# Covering a Strand Edge: A Nanobody Against a DUF971 Domain

We start on the target's surface, a DUF971 domain-containing protein from Sedimenticola. The patch the binder covers is mostly strand. One stretch runs from T8 to H13, a second from E65 to I70, and L75 and W90 sit close by. Much of it is greasy: I10, I11, L12, M67, P69 and W90. Charges are scattered through it, with D9, E20 and E65 negative and R28 and K68 positive.

Target sequence: MEKNPKPTDIILHQQAHTLELVFDNGKRFNLSWEYLRTFSPSKEVRARFGKERILVLDKQDVVLEQMKPIGNYALKLYFSDGHNSGLYDWRFLYELGVNQEQYWQDHLDRVAKLPAR

The binder is a nanobody, numbered here straight along its chain. CDR1 reaches the target's M67, K68 and P69. CDR2 spans two areas, one around P7 to I10 and one around P69 to W90. CDR3 lies along D9 to L12 and reaches across to M67.

Starting nanobody: QVQLVESGGGSVQAGGSLRLSCAASGTTDSIIIAGWFRQAPGKEREGVAALIDQLGRSYYADSVKGRFTVSLDNAKNTVYLQMNSLKPEDTALYYCAAANFAIKDKLAVSGFSYWGQGTQVTVSA

Backbone model:
Amino acid sequence: MEKNPKPTDIILHQQAHTLELVFDNGKRFNLSWEYLRTFSPSKEVRARFGKERILVLDKQDVVLEQMKPIGNYALKLYFSDGHNSGLYDWRFLYELGVNQEQYWQDHLDRVAKLPAR
Amino acid sequence: QVQLVESGGGSVQAGGSLRLSCAASGTTDSIIIAGWFRQAPGKEREGVAALIDQLGRSYYADSVKGRFTVSLDNAKNTVYLQMNSLKPEDTALYYCAAANFAIKDKLAVSGFSYWGQGTQVTVSA
């Protein structure tokens, strides 16, 4: 993708527990707070040097408590479990939106392979 | 914790102009949306203009489109409302407002958490 996607709208849905983003190419995504937390881009979660991304579990009840704008290019998200180290730039948010179905299925597949909990 | 202080209100003849200012202090780096509301005597508070600076987007009530402009000076943490071609029906107490989240209706009172005490604008015929 040669252009950075730019949002034209940001909408918090308190009752649905989603963050809605509309981008300048007309695409619209509803990203659940659970999904955003599960795929946080923080160092604690990101894949490094051939390692798989850290498997983040049990975030179905997490609440998005605060957002902080970072320049004109990103949001820092603050979650009720204390996690606030992820910087969500517009390209990453767009990637999460476009790949939502696949990324969530991959997450569920990884969870299903874990030993009994 | 955000504090908002309005200034710039006053009396003006119809057709005139005023610029309102709203100085923000406190944890202002968490503000996503800022805006202006007004309340005329005997009426409900209504949204006038709002700005999501990170998106470069402004929102206006139909009654003020083309006449009012909302803007932000980041260096001063100050939101402005430039009001041109004023009409007697613009007479109201004007409030600055801000929030850490935006909802779908950018001009709804329920979408805003921080409020100033208001500045009076009076437009005489």

Nobody has made or tested any of these binders; the structures and the binding effects alike are computed. Each mutant is compared with the incumbent, the best design so far, which at first is the starting nanobody.

## 1. Mutant L55N

The first substitution, L55N in CDR2, is predicted to be strongly harmful, so the incumbent stays. L55 packs on the target's P7, D9 and I10. With asparagine there, the model no longer settles on a trustworthy placement, so there are no new contacts to read. A likely reason is polarity: asparagine is a poor match for a spot lined by proline and isoleucine.

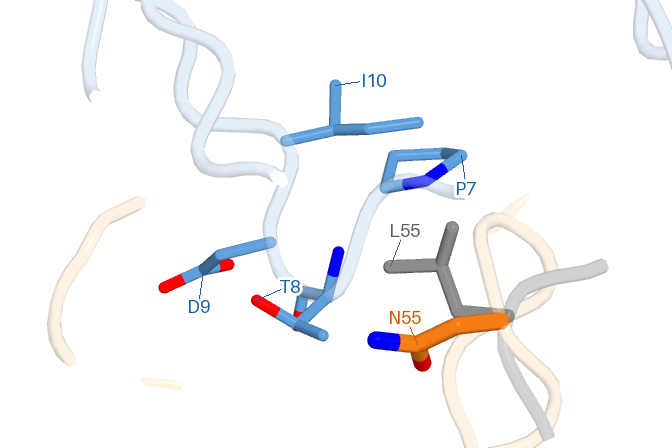
Close-up of L55N laid onto the earlier pose, with the old leucine in gray, the new asparagine in orange and the target's P7, T8, D9 and I10 in blue. These views use one predicted model apiece and draw its polar contacts as dashes; a bond that most other predictions lack is treated as absent in the text.

## 2. Mutant I31N

Now CDR1, and I31N. This mutant ranks far lower than the incumbent and is dropped. I31 only grazes the target's P69, and after the substitution the predicted complex loses its confident arrangement. So slight a contact does not explain so large a drop. The cause may lie within the nanobody, but the contacts can't show that.

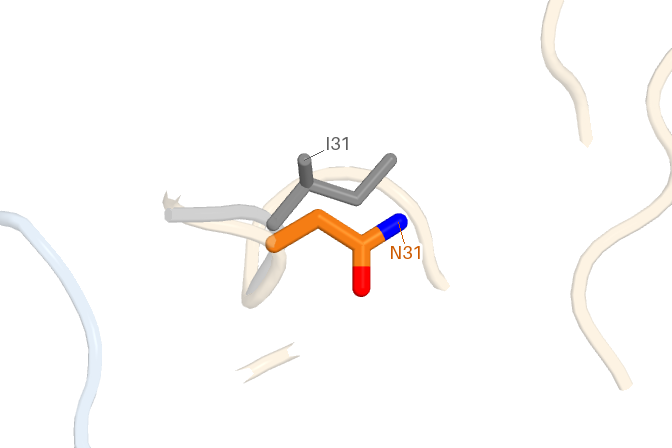
Close-up of I31N laid onto the earlier pose, with no target residue near enough to be drawn.

## 3. Mutant Y59N

Y59N, at the far end of CDR2, is expected to reduce affinity greatly, and the incumbent holds. Y59 makes only light contact with the target's T8 and D9. The asparagine version gives no reliable pose. The substitution swaps a large aromatic side chain for a small polar one, which may matter, though the modelled contacts are too thin to account for the size of the loss.

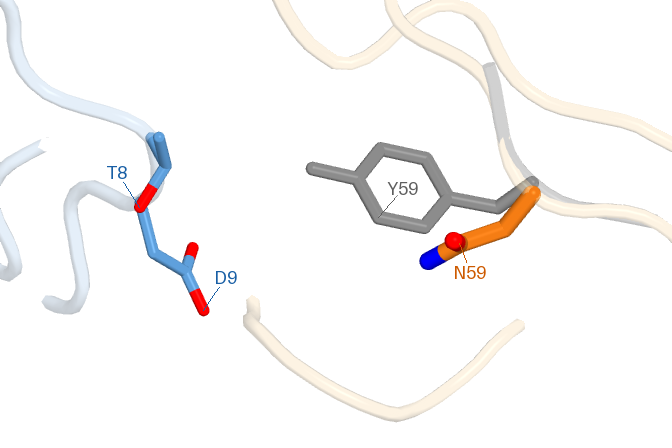
Close-up of Y59N laid onto the earlier pose, beside the target's T8 and D9.

## 4. Mutant Q54E

Staying in CDR2, we try Q54E, which is predicted to be severely deleterious. The incumbent is unchanged. Q54 packs on the target's P69, N72 and W90, and its side chain hydrogen-bonds to the backbone of G71 and A74. Glutamate is nearly the same size but carries a negative charge, and with it the model finds no dependable pose. The inference is that a full charge sits badly against proline and tryptophan.

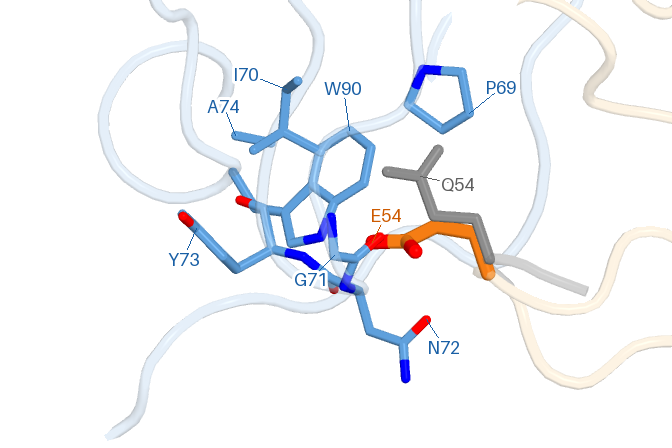
Close-up of Q54E laid onto the earlier pose, with the target's P69, I70, G71, N72, Y73, A74 and W90.

## 5. Mutant K106I

In CDR3, K106I is predicted to diminish binding by a wide margin, and it is not kept. K106 forms a salt bridge with the target's D9, and its side chain also hydrogen-bonds to the backbone of I10. Isoleucine can do neither, and the modelled complex loses its definition. Leaving D9 without its positive partner is the probable cost.

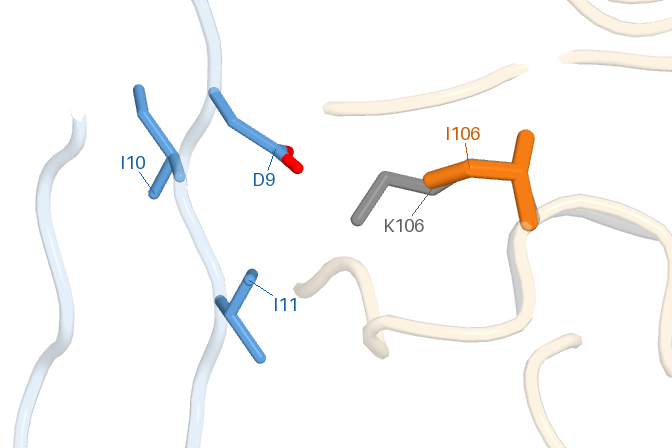
Close-up of K106I laid onto the earlier pose, with the target's D9, I10 and I11.

## 6. Mutant R57K

R57K keeps the positive charge in CDR2, yet it is predicted to be harmful, plainly though not drastically. The incumbent remains. Here the pose survives, and the contact reads the same before and after: arginine or lysine, the side chain just brushes the target's T8. The contacts therefore offer no explanation.

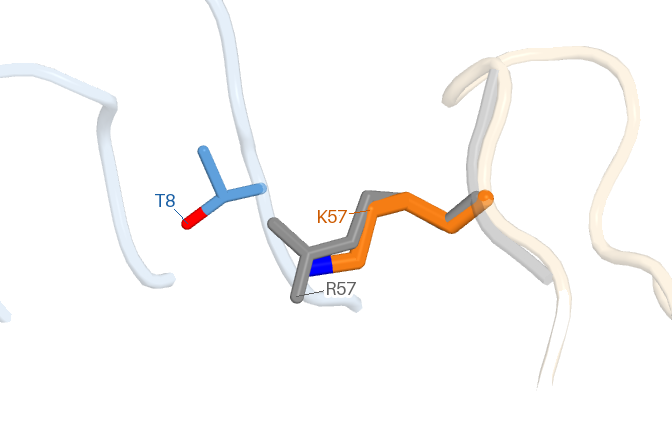
Close-up of R57K beside the target's T8.

## 7. Mutant A102L

A102L, in the middle of CDR3, ranks far lower, and we stay with the incumbent. A102 matters through its backbone, which hydrogen-bonds to the backbone of the target's L12. The leucine mutant has no pose we can rely on. Leucine is much bulkier than alanine, so crowding where the two chains run close is a reasonable guess.

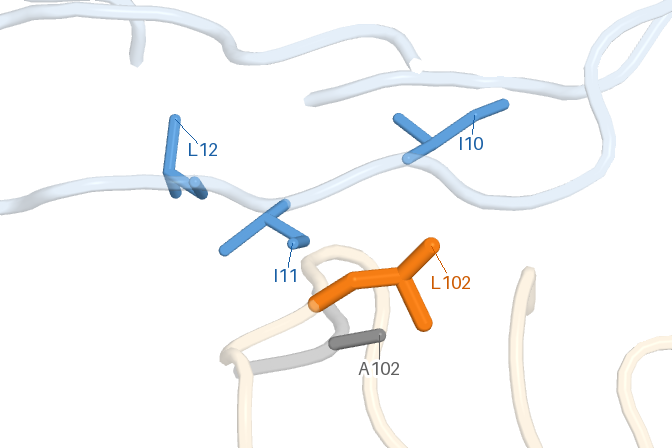
Close-up of A102L, with the target's I10, I11 and L12.

## 8. Mutant F101L

One residue back, F101L is expected to reduce affinity heavily, and it goes no further. F101 has the broadest contact in CDR3, packing on the target's L12, L64, E65, Q66 and M67. Leucine is still greasy, but it is smaller and has no aromatic ring, and the model can't place the complex with confidence. It probably covers too little of that surface.

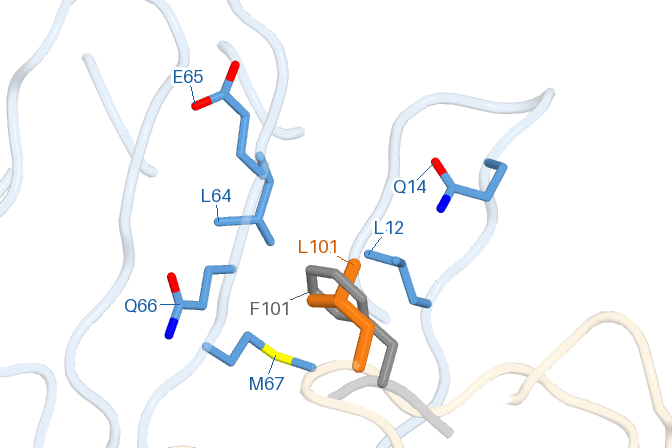
Close-up of F101L, with the target's L12, Q14, L64, E65, Q66 and M67.

## 9. Mutant A34V

A34V, at the end of CDR1, is predicted to be beneficial, and it becomes the new incumbent. Yet residue 34 has no steady contact with the target, either as alanine or as valine. Any help must be indirect, perhaps through the nanobody's own packing, and the contacts do not tell us how.

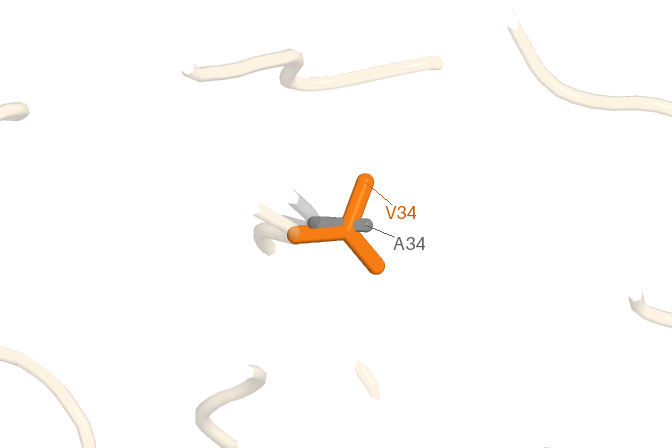
Close-up of A34V, with no target residue near enough to be drawn.

## 10. Mutant A102P

With V34 in place, we return to position 102 with A102P. It is predicted to be strongly deleterious, so the A34V design stays on as incumbent. The alanine's backbone bond to the target's L12 is again what is at stake, and again no confident pose comes back. Proline's ring stiffens the backbone, which could be the trouble, but without a pose that remains a guess.

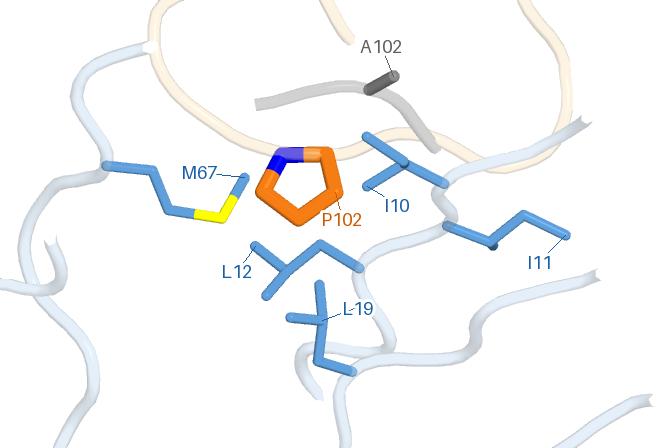
Close-up of A102P laid onto the earlier pose, with the target's I10, I11, L12, L19 and M67.

## 11. Mutant Q54M

Q54M is predicted to boost binding, and it is carried forward alongside A34V. Methionine gives up the glutamine's hydrogen bonds to the backbone of the target's G71 and A74. It keeps the packing on P69, N72 and W90 and adds L75. On this largely apolar patch, a greasy side chain seems to repay the lost bonds.

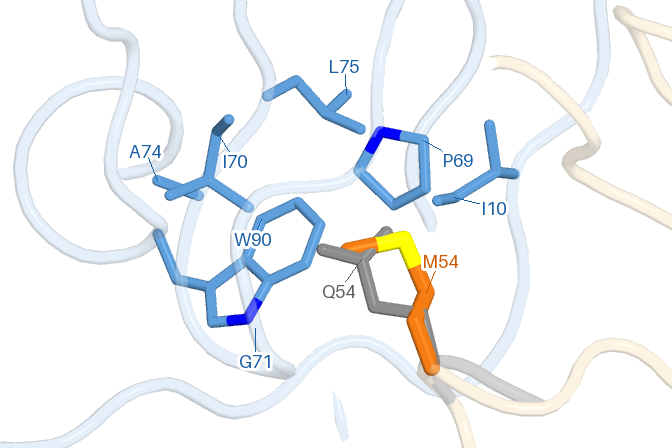
Close-up of Q54M, with the target's I10, P69, I70, G71, A74, L75 and W90.

## 12. Mutant K104D

K104D, in CDR3, reverses a charge and is predicted to be neutral. The incumbent stays. In this background K104 barely meets the target's I11, while the new aspartate sits near D9, a like charge. One might expect that to hurt. Perhaps the lysine was contributing so little that there was not much to lose.

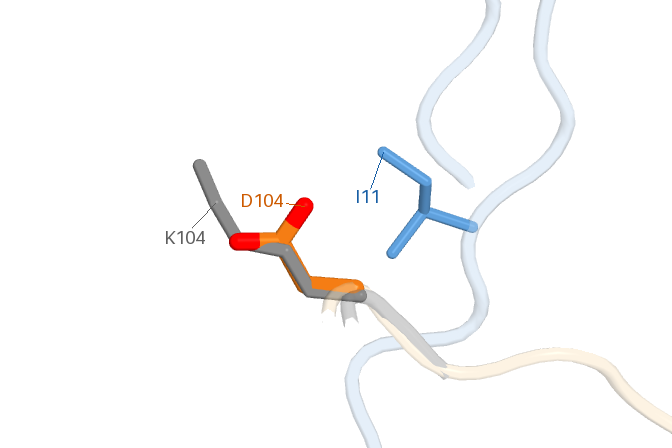
Close-up of K104D beside the target's I11.

## 13. Mutant A102P + K104R

Two substitutions arrive together, A102P and K104R, and the pair is predicted to be helpful. Both join A34V and Q54M in the new incumbent. P102 keeps the backbone hydrogen bond with the target's L12. R104 packs on I11 and forms a salt bridge with E20, despite lying near the like-charged R28. Unchanged N100 now packs on Q66, and its side chain hydrogen-bonds to the backbone of M67. The new charge pair with E20 is a plausible contributor, but K104R was never tried alone, so the credit can't be divided.

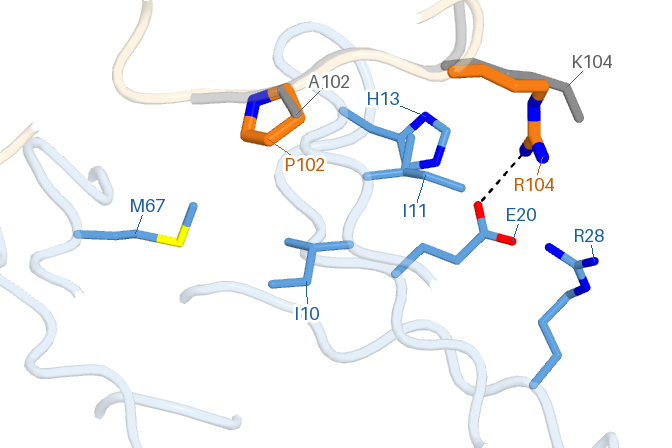
Close-up of A102P and K104R, with the target's I10, I11, H13, E20, R28 and M67.

## 14. Mutant S30D + I32P

Another pair, this time in CDR1: S30D with I32P. Together they are predicted to be neutral, and the incumbent is kept. D30 gains a salt bridge with the target's K68, but neighboring D29 loses its own to the same lysine. P32 packs on M67 and P69, as I32 did. In CDR3, P102 picks up packing on I10 and M67, while N100 lets go of Q66 and M67. The likeliest reading is a trade, with one acid replacing another at K68.

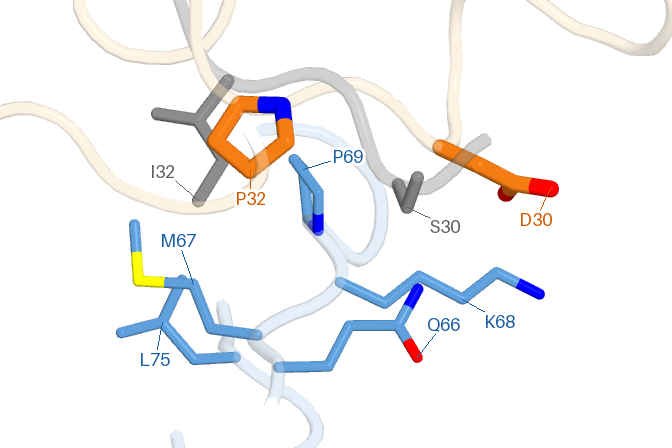
Close-up of S30D and I32P, with the target's Q66, M67, K68, P69 and L75.

## 15. Mutant N100S

N100S ranks level with the incumbent, which therefore stays. N100 packs on the target's Q66 and hydrogen-bonds to the backbone of M67; the shorter serine only skims M67. Elsewhere, S30 gains packing on K68 and F101 loses L64. Since the ranking hardly moves, the asparagine's contacts are probably worth little here.

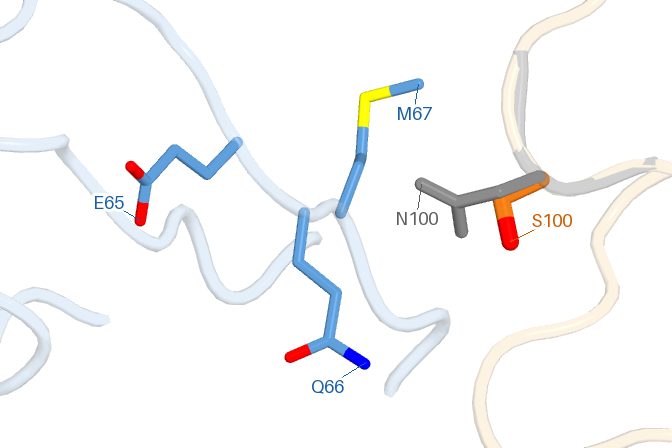
Close-up of N100S, with the target's E65, Q66 and M67.

## 16. Mutant S30A + L55V

S30A comes with L55V, and the pair is predicted to be harmful, so the incumbent stands. A30 still packs on the target's Q66. V55 holds P7 and I10 but exchanges D9 for T8. M54 gains I10, R57 bonds to the backbone of T8, and Y59 bonds to D9, while I32 loses M67. Those gains evidently don't compensate. Valine's smaller size may be part of it, but the two substitutions can't be separated.

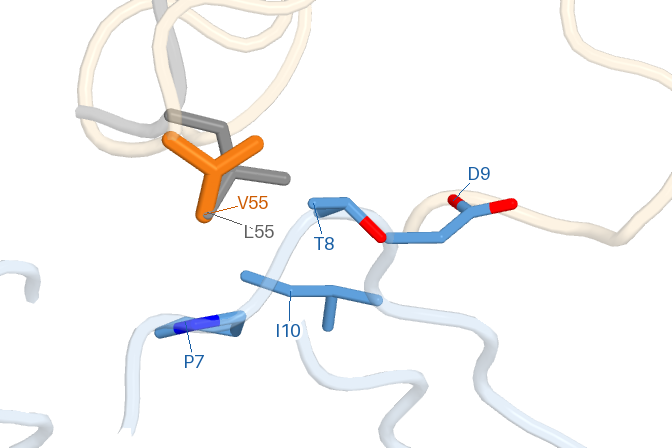
Close-up of L55V, with the target's P7, T8, D9 and I10.

## The best design

The overall best is mutant 13, carrying A34V, Q54M, A102P and K104R. It is predicted to bind far better than the starting nanobody.

Final nanobody: QVQLVESGGGSVQAGGSLRLSCAASGTTDSIIIVGWFRQAPGKEREGVAALIDMLGRSYYADSVKGRFTVSLDNAKNTVYLQMNSLKPEDTALYYCAAANFPIRDKLAVSGFSYWGQGTQVTVSA

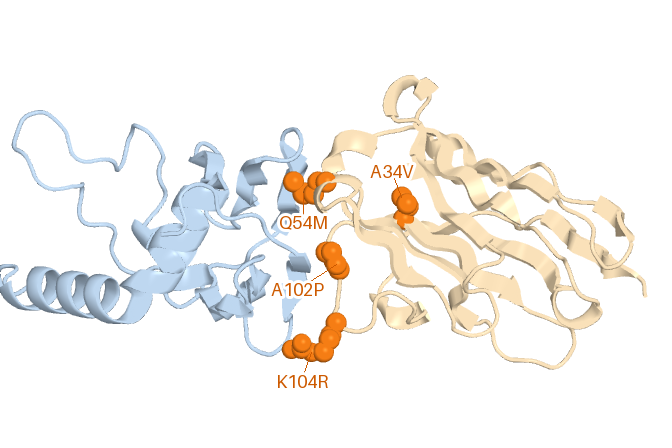
The whole final complex, with the target in pale blue, the binder in pale orange and the side chains that differ from the start as orange spheres.

## What this target wants from a binder

The predictions favor greasy side chains over the target's greasy patches. Position 54, facing P69, L75 and W90, favors methionine over glutamine and rejects glutamate. Position 55, facing P7 and I10, favors leucine: asparagine fails badly, and valine did worse in a pair that also changed S30. Position 101 wants the full aromatic bulk of phenylalanine, since leucine is not enough.

Charge pays where it finds a partner. Keep a lysine at 106 for D9. An arginine at 104 can reach E20, though its benefit was seen only together with A102P. An acid in CDR1 suits K68, but moving it from 29 to 30 brought no predicted gain.

At 102, avoid leucine. Proline failed in one background and succeeded in a later one that also had Q54M and K104R, so its value depends on its surroundings.

Finally, leave I31, R57 and Y59 alone. They barely meet the target, yet every substitution tried there was predicted to hurt. A34V helped with no contact at all, a reminder that the interface alone does not explain every result.